Mutations in a minibinder directed at a bacterial acetyltransferase

The target was a ribosomal-protein-alanine N-acetyltransferase from Streptosporangiales. The site comprised one face of a helix, with exposed aromatic and charged side chains, and the neighbouring strands and loops. No binding was measured, and all structures and outcomes described here are computational predictions.

Target sequence: MVNDGAGTARVVLRRVGVGDEEEFVRLARVSAGSHHPWMSLPVTGEDFRFYLGRFADPLAAEGLLVCVRETGVIAGHISINSIIRGRFQNGSLAYAAFAPSAGRGYMSEGLGLVLRYAFEELRLHRLEAQIQPGNHDSIRLVRRHGFRYEGLAPELLFIDGAWRDHERWAITSGMVEGVAGEPHPTLPVR

Starting binder sequence: MDYKKFFEELYKRDPFFAKTLVNFFLLENGLEFNFSDKDLDELYRFAYRIYEKYGEKYYSWFFQV

Co-folded model of the target and the binder:
Amino acid sequence: MVNDGAGTARVVLRRVGVGDEEEFVRLARVSAGSHHPWMSLPVTGEDFRFYLGRFADPLAAEGLLVCVRETGVIAGHISINSIIRGRFQNGSLAYAAFAPSAGRGYMSEGLGLVLRYAFEELRLHRLEAQIQPGNHDSIRLVRRHGFRYEGLAPELLFIDGAWRDHERWAITSGMVEGVAGEPHPTLPVR
Amino acid sequence: MDYKKFFEELYKRDPFFAKTLVNFFLLENGLEFNFSDKDLDELYRFAYRIYEKYGEKYYSWFFQV
């Protein structure tokens, strides 16, 4: 993902890499209380290095950091997982704000950049988010960006000792203002 | 334990997880594409050990919840 190029954006996107280990782990540790019970991130160096293995093939998944443009501070993490091409052209989102930067709108701005990146650069057609009903902040975030509620999926994921219900939220490229075109199902991946 | 068979069965069941294990092995050992048969035996043992350690954690890191 590129910056919006105007110099007015407060955040930029970049891929998470091996050089981010120390800072990512520190941020995940101090943010664990706000992530629980909804999700977790790697909180040790070994966990992080194993986690990075998921993003080694960008055709299958993308791991992105939302960084403050002025300072380079990592404000959040957004991944696009389970990328499936062909007639689906879909990715599944996961995201977490880091507590030291929370409440400043950075994650919302970051999600906006990710939508443009996914639809214009990766040429996906659709992005999904699976959100537990009690995770009101996450629901507000995706609703703010124009995701549509598609229904309740009972017992979708095993999290924190149980199979948890999730709301299915999704957005397609034509629903995002200013995004050019829809991906042709047979277009080559970049 | 037949670690090769374990890995092959894991790959059939969840190829993305299996590929993540391979990528992690390569990172931890400073390896690239061309590695030996001895490295393959190490990979299979490594994959079993990491699967045992991270099986539940792995899936919890990748979905909005």
């Amino acid at each position: 993902m590129v910056n919006d190029g105007a110099g007015t954006a407060r955040v930029v996107l970049r891929r998470v890499g091996v050089g981010d280990e120390e800072e990512f782990v520190r941020l995940a540790r101090v943010s664990a209380g706000s992530h629980h019970p909804w999700m977790s991130l790697p909180v040790t160096g070994e966990d992080f290095r194993f986690y990075l293995g998921r993003f080694a093939d960008p055709l299958a998944a993308e791991g992105l950091l939302v960084c403050v443009r002025e300072t380079g501070v990592i404000a959040g993490h957004i991944s696009i997982n389970s990328i499936i091409r062909g007639r689906f052209q879909n990715g599944s989102l996961a995201y977490a704000a880091f507590a030291p930067s929370a409440g400043r709108g950075y994650m919302s701005e970051g999600l906006g950049l990710v939508l443009r990146y996914a639809f214009e650069e990766l040429r996906l057609h659709r992005l999904e988010a699976q959100i537990q009903p009690g995770n009101h902040d996450s629901i507000r975030l995706v609703r703010r960006h124009g995701f549509r509620y598609e229904g309740l999926a009972p017992e979708l994921l095993f999290i924190d000792g149980a199979w948890r219900d999730h709301e299915r939220w999704a957005i397609t490229s034509g629903m995002v203002e200013g995004v050019a075109g829809e991906p042709h199902p047979t277009l080559p991946v970049r | 334990m037949d670690y090769k068979k374990f890995f092959e069965e894991l790959y059939k069941r969840d190829p993305f997880f299996a590929k993540t294990l391979v990528n992690f092995f390569l990172l931890e050992n400073g390896l690239e594409f061309n590695f030996s048969d001895k490295d393959l035996d190490e990979l299979y043992r490594f994959a079993y050990r990491i699967y045992e350690k991270y099986g539940e954690k792995y899936y919890s890191w990748f979905f909005q919840v």

The second and third helices of the 65-residue binder lay around the target's Phe50, and its C-terminal tail reached towards Leu157 and Asn135. Each design was made from the current lead, initially the starting binder, and compared with it.

The binder bearing N23R and F63Y was predicted to engage the target less tightly than the current lead. Asn23, in the second helix, had hydrogen-bonded to the backbone of the target's Gly53, while Phe63 in the tail rested against Leu157. Arginine may be too long for so close an approach to the backbone, but no reliable pose emerged to test this. Neither mutation was kept.

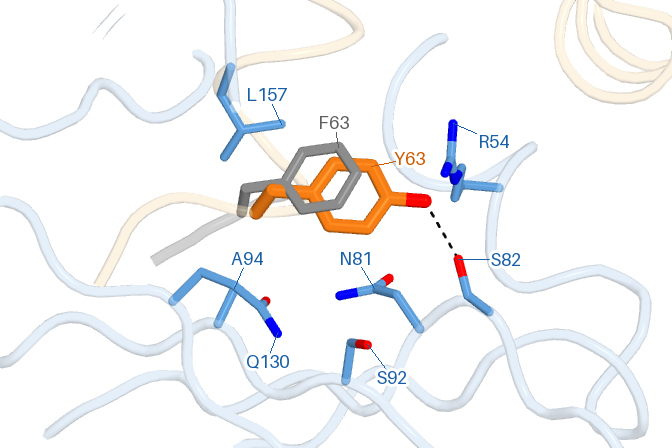
F63Y near the target's Arg54 and Leu157, with the old side chain gray, the new one orange and target residues blue. These views use one predicted model apiece and draw its polar contacts as dashes; the text follows the consensus of the predictions, so the two can differ.

With F24V and S60P, predicted affinity fell sharply, and the pair was discarded. Phe24, in the second helix, had covered the target's Arg49 and Phe50, and Ser60, in the third, had hydrogen-bonded to Ser40. The new complex was uncertain, but valine offers less surface, and proline lacks a hydroxyl and disturbs helices.

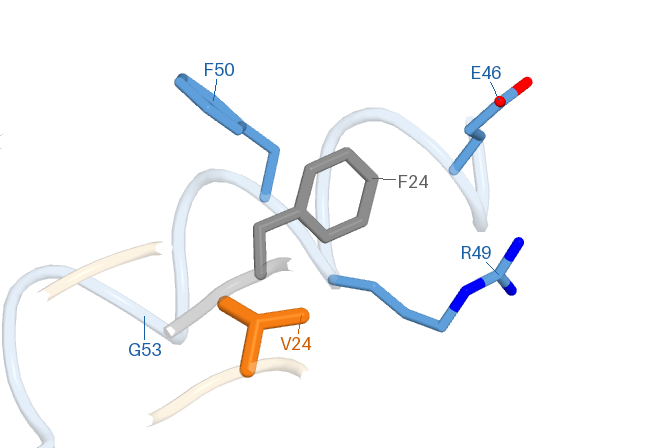
F24V beside the target's Arg49 and Phe50.

Once Y54R and F62W were made, the modelled grip was about as tight as before, so the lead stood. In the third helix, Arg54 replaced the tyrosine's hydrogen bonds to the target's Glu46 and Asp47 with salt bridges and still touched Phe50. Trp62 kept contact with the target's Arg54 but traded Tyr51, Phe55 and Asn81 for Leu157, and the binder's Tyr58 lost its hydrogen bond to that arginine. Gains and losses may have cancelled.

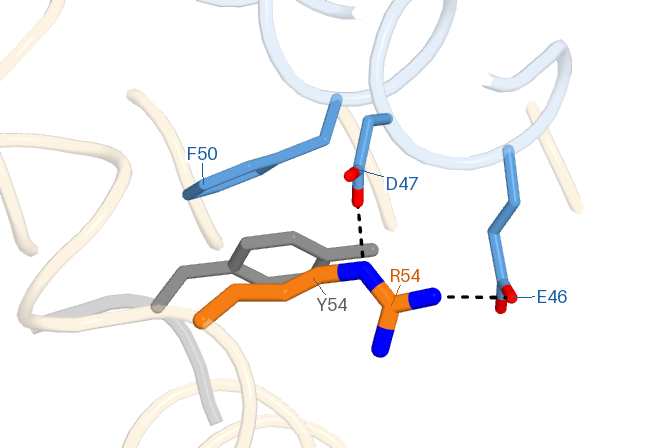
Y54R with the target's Glu46, Asp47 and Phe50.

The predicted interaction suffered in the F17M and F24N variant, which was set aside. Both second-helix rings had lain against the target's Phe50. Flexible methionine and polar asparagine would presumably cover it less well, although their placement was unresolved.

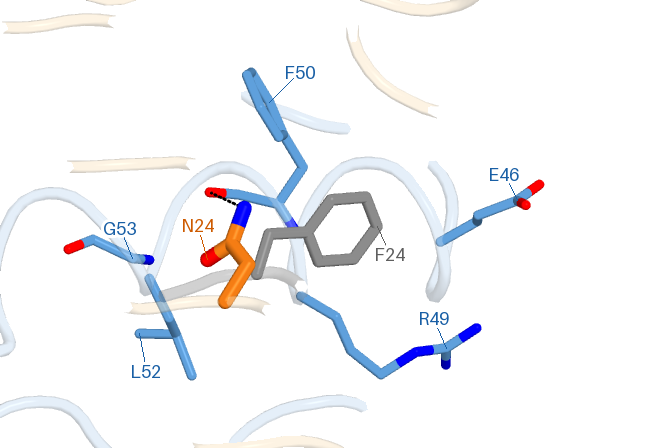
F24N near the target's Arg49, Phe50 and Gly53.

The computed verdict on E28Y was reduced binding, and it was dropped. Glu28, in the second helix, had formed a salt bridge with the target's Arg49 while lying near the like-charged Glu46. The variant had no dependable pose, but the result suggested that the attraction was worth more than relief from the repulsion.

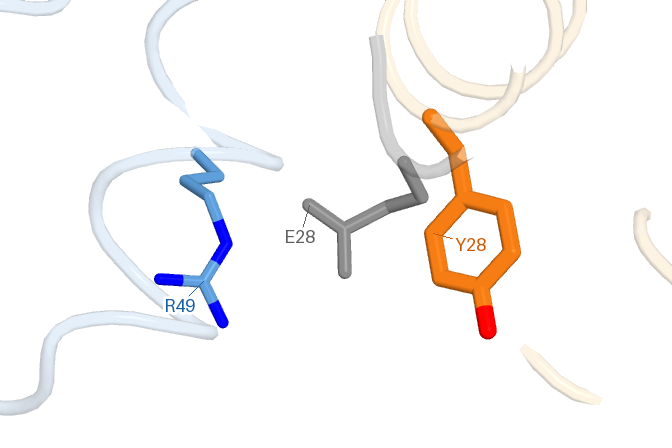
E28Y beside the target's Arg49.

The design carrying F24I and F63P was expected to bind less tightly and was not retained. It removed the rings facing the target's Phe50 and Leu157, and proline would also constrain the tail. With no trustworthy complex, neither mutation could be singled out.

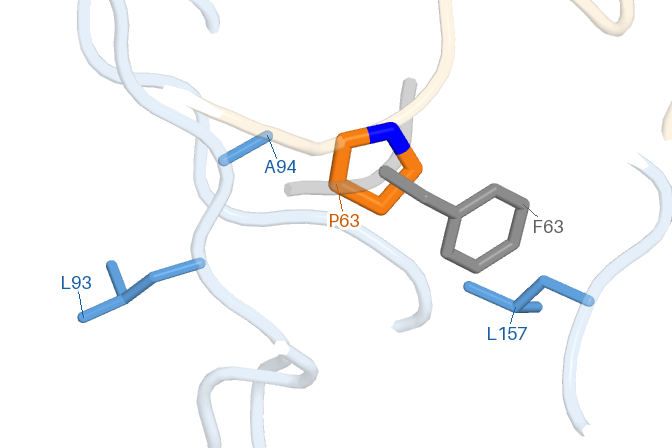
F63P near the target's Leu93, Ala94 and Leu157.

Introducing F24Y and E28W lowered predicted affinity, leaving the lead unchanged. Tyrosine preserved an aromatic ring at binder position 24, but tryptophan could not form a salt bridge with the target's Arg49. The pose was doubtful, and given E28Y, the lost charge might alone have sufficed.

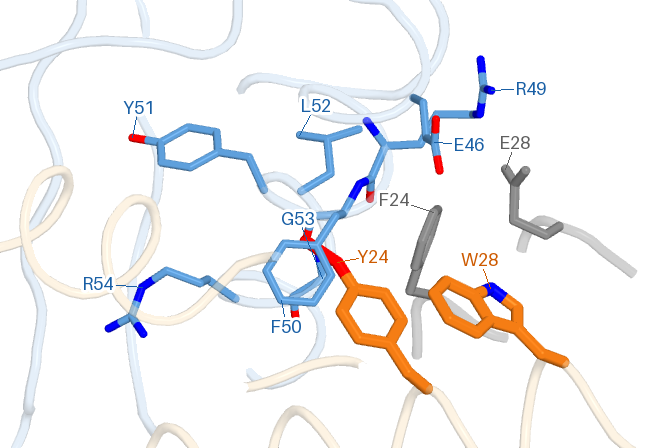
F24Y and E28W with the target's Glu46, Arg49 and Phe50.

After F24W and I50M, the modelled grip was looser, and both were rejected. Phe24 and the third-helix Ile50 had each touched the target's Phe50. A larger ring and a longer chain may have fitted poorly around it, though no firm pose showed this.

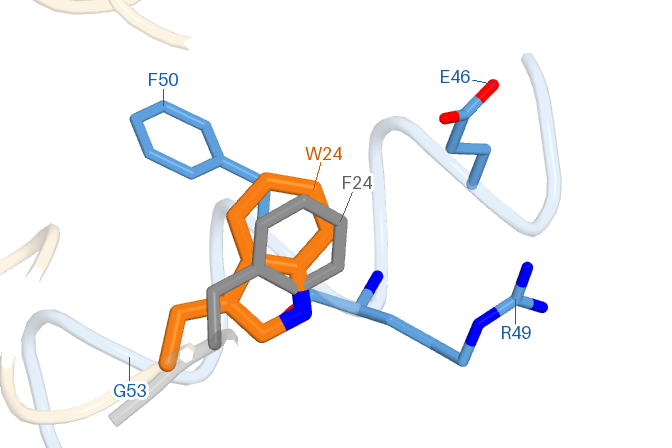
F24W next to the target's Arg49 and Phe50.

The predicted interaction was essentially unaffected by V65I, which was not adopted. The binder's terminal residue lost its backbone hydrogen bond to the target's Asn135 and settled against Gln130. Elsewhere, the binder's Ser60 gained a backbone hydrogen bond to Ser40, while contacts with the target's Arg49 and Arg54 thinned. The extra bulk apparently rearranged the interface without net benefit.

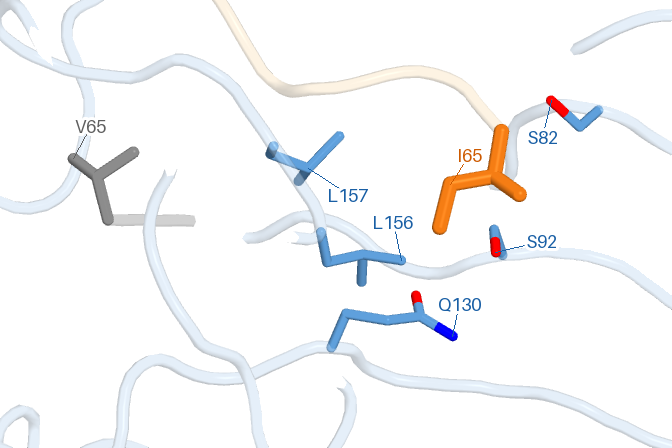
V65I near the target's Gln130 and Leu157, with the old binder laid onto the new pose.

For Y54F with W61L, the prediction was reduced binding, and the lead remained. In the third helix, Tyr54 had hydrogen-bonded to the target's Glu46 and Asp47, and Trp61 had spanned Leu41, Pro42, Asp47, Phe50 and Tyr51. The variant could not be placed reliably, but losing either the hydroxyl or the broad indole could have been costly.

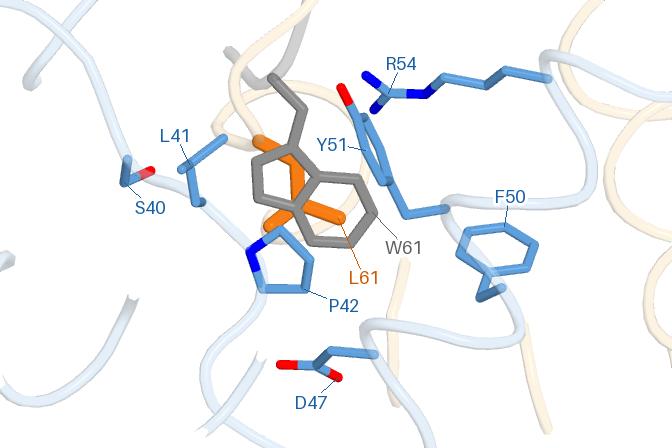
W61L among the target's Leu41, Pro42, Phe50 and Tyr51.

The binder bearing only F24L was predicted to engage the target far less tightly and was discarded. Although it yielded no credible pose, it isolated position 24. Leucine is also hydrophobic, so the shape of the phenyl ring against the target's Arg49 and Phe50 probably mattered beyond hydrophobicity alone.

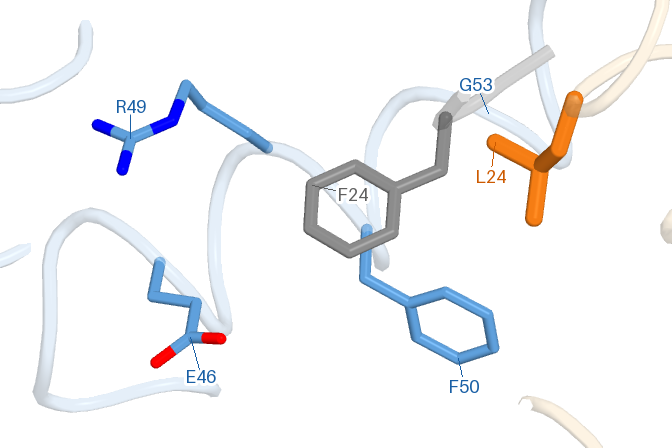
F24L facing the target's Arg49 and Phe50.

With T20L, computed affinity fell, and threonine was retained. This second-helix residue had nestled against the target's Phe50, Gly53 and Arg54. Glycine lets helices approach closely, and leucine may have been too large for the gap, although the new arrangement was uncertain.

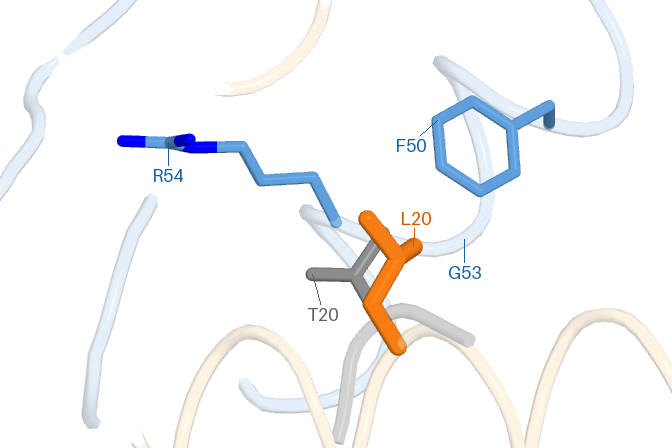
T20L with the target's Phe50, Gly53 and Arg54.

Once F24L and E56K were made together, the modelled grip was much looser, and neither advanced. Glu56, in the third helix, had only grazed the target's Phe158. No settled pose emerged, and the outcome resembled that of F24L alone, revealing little about the charge reversal.

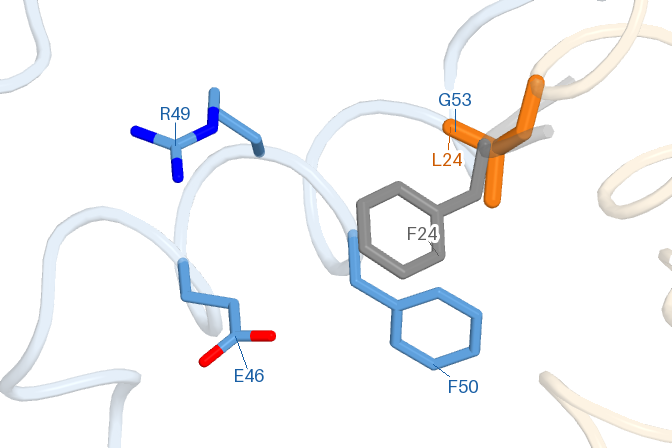
F24L near the target's Glu46, Arg49 and Phe50.

The predicted interaction suffered with F16T and F24P, which were also left behind. Phe16, in the second helix, had leaned on the target's Arg54 and Ala60. The complex was ill-defined, but proline would both remove the ring at position 24 and strain the helix, so threonine need not have been responsible.

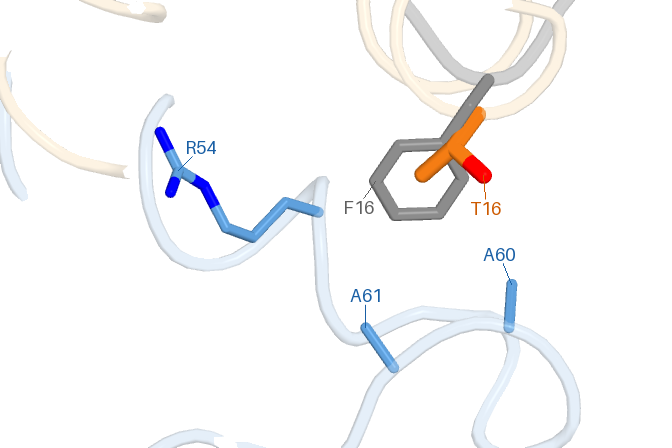
F16T beside the target's Arg54 and Ala60.

The computed verdict on F16D with F63Y was improved binding, and this design became the current lead. Asp16 made only slight contact with the target's Arg54 but brought an opposite charge near it. Tyr63 stayed against Leu157 and added a hydrogen bond to the same arginine, while the binder's Phe62 lost contact with Asn81. Polar partners for the arginine plausibly helped, though neither mutation was tested alone. The result also cast suspicion on N23R in the earlier pairing with F63Y.

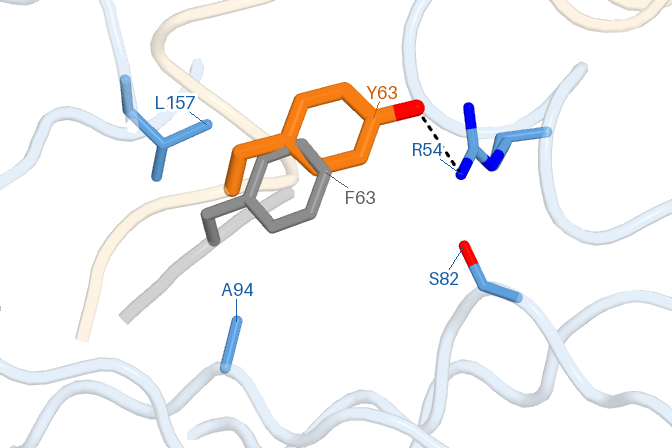
F63Y with the target's Arg54, Ser82, Ala94 and Leu157.

The binder bearing V65A was predicted to engage the target far more tightly and took over as lead. In the preceding lead, Val65 had contacted the target's Ala94, Tyr95, Ala129, Gln130 and Ile131. Alanine kept Tyr95, Ala129 and the backbone hydrogen bond to Asn135, and its backbone gained bonds to Ser138 and the backbone of Gln130. The binder's Phe62 backbone now bonded to Asn81, and its Gln64 exchanged a bond to Ser40 for bonds to Gln132 and His166, although Tyr54 lost its bond to Glu46. The smaller side chain probably let the tail seat more closely against the strands, which the bulkier isoleucine had not achieved.

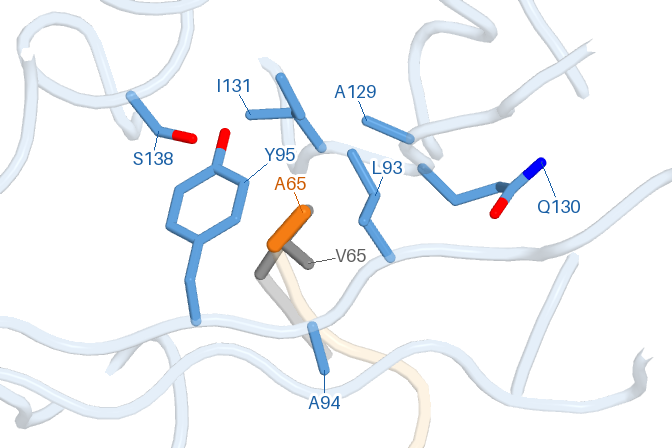
V65A among the target's Tyr95, Ala129, Gln130 and Ser138.

With L21I and L27K, both in the second helix, predicted affinity rose, and both were kept. Ile21 packed against the target's Phe50, which leucine had only brushed in the preceding lead. Lys27 gave up the packing on Arg49 and scarcely reached Val18. The binder's Ser60 gained a hydrogen bond to the backbone of Ser40, while its Phe24 and Glu28 lost packing on Glu46 and Arg49, respectively. Better coverage of Phe50 may have helped, but these mixed changes did not clearly explain the gain.

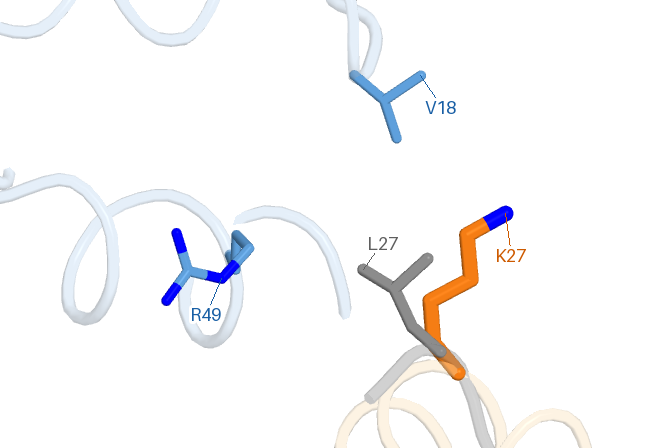
L27K near the target's Val18 and Arg49.

This design, combining F16D, L21I, L27K, F63Y and V65A, was the best overall. Its predicted binding far exceeded that of the starting binder, and its confidently modelled interface included a salt bridge between Asp16 and the target's Arg54.

Final binder sequence: MDYKKFFEELYKRDPDFAKTIVNFFLKENGLEFNFSDKDLDELYRFAYRIYEKYGEKYYSWFYQA

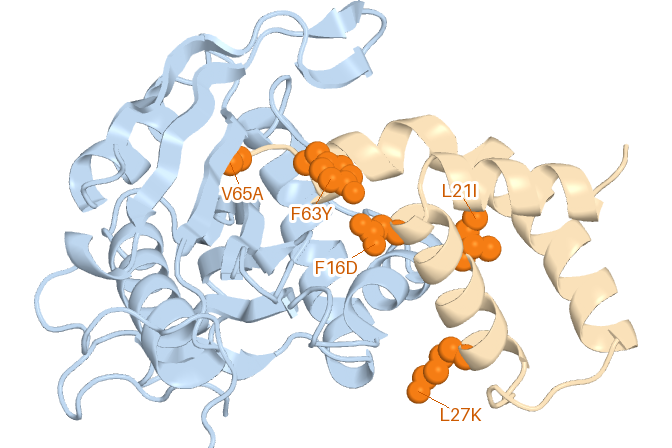
The final complex, with the target pale blue, the binder pale orange and side chains differing from the start as orange spheres.

Overall, the predictions favored enclosing the target's Phe50 with the binder's Phe17, Ile21, Phe24, Ile50, Tyr54, Tyr58 and Trp61, and keeping a compact threonine at position 20. Around this core they favored complementary polar groups: Glu28 for the target's Arg49, Asp16 and Tyr63 for its Arg54, Lys53 and Lys57 for its acidic pair, and Asn23 for its exposed Gly53 backbone. In the tail they favored a small alanine at position 65, with the backbone and Gln64 free to form hydrogen bonds. They argued against replacing Phe24, enlarging residue 20 or removing the charge at 28 and, less certainly because the evidence came from paired mutations, against helical prolines, arginine at 23 or a smaller residue at 61.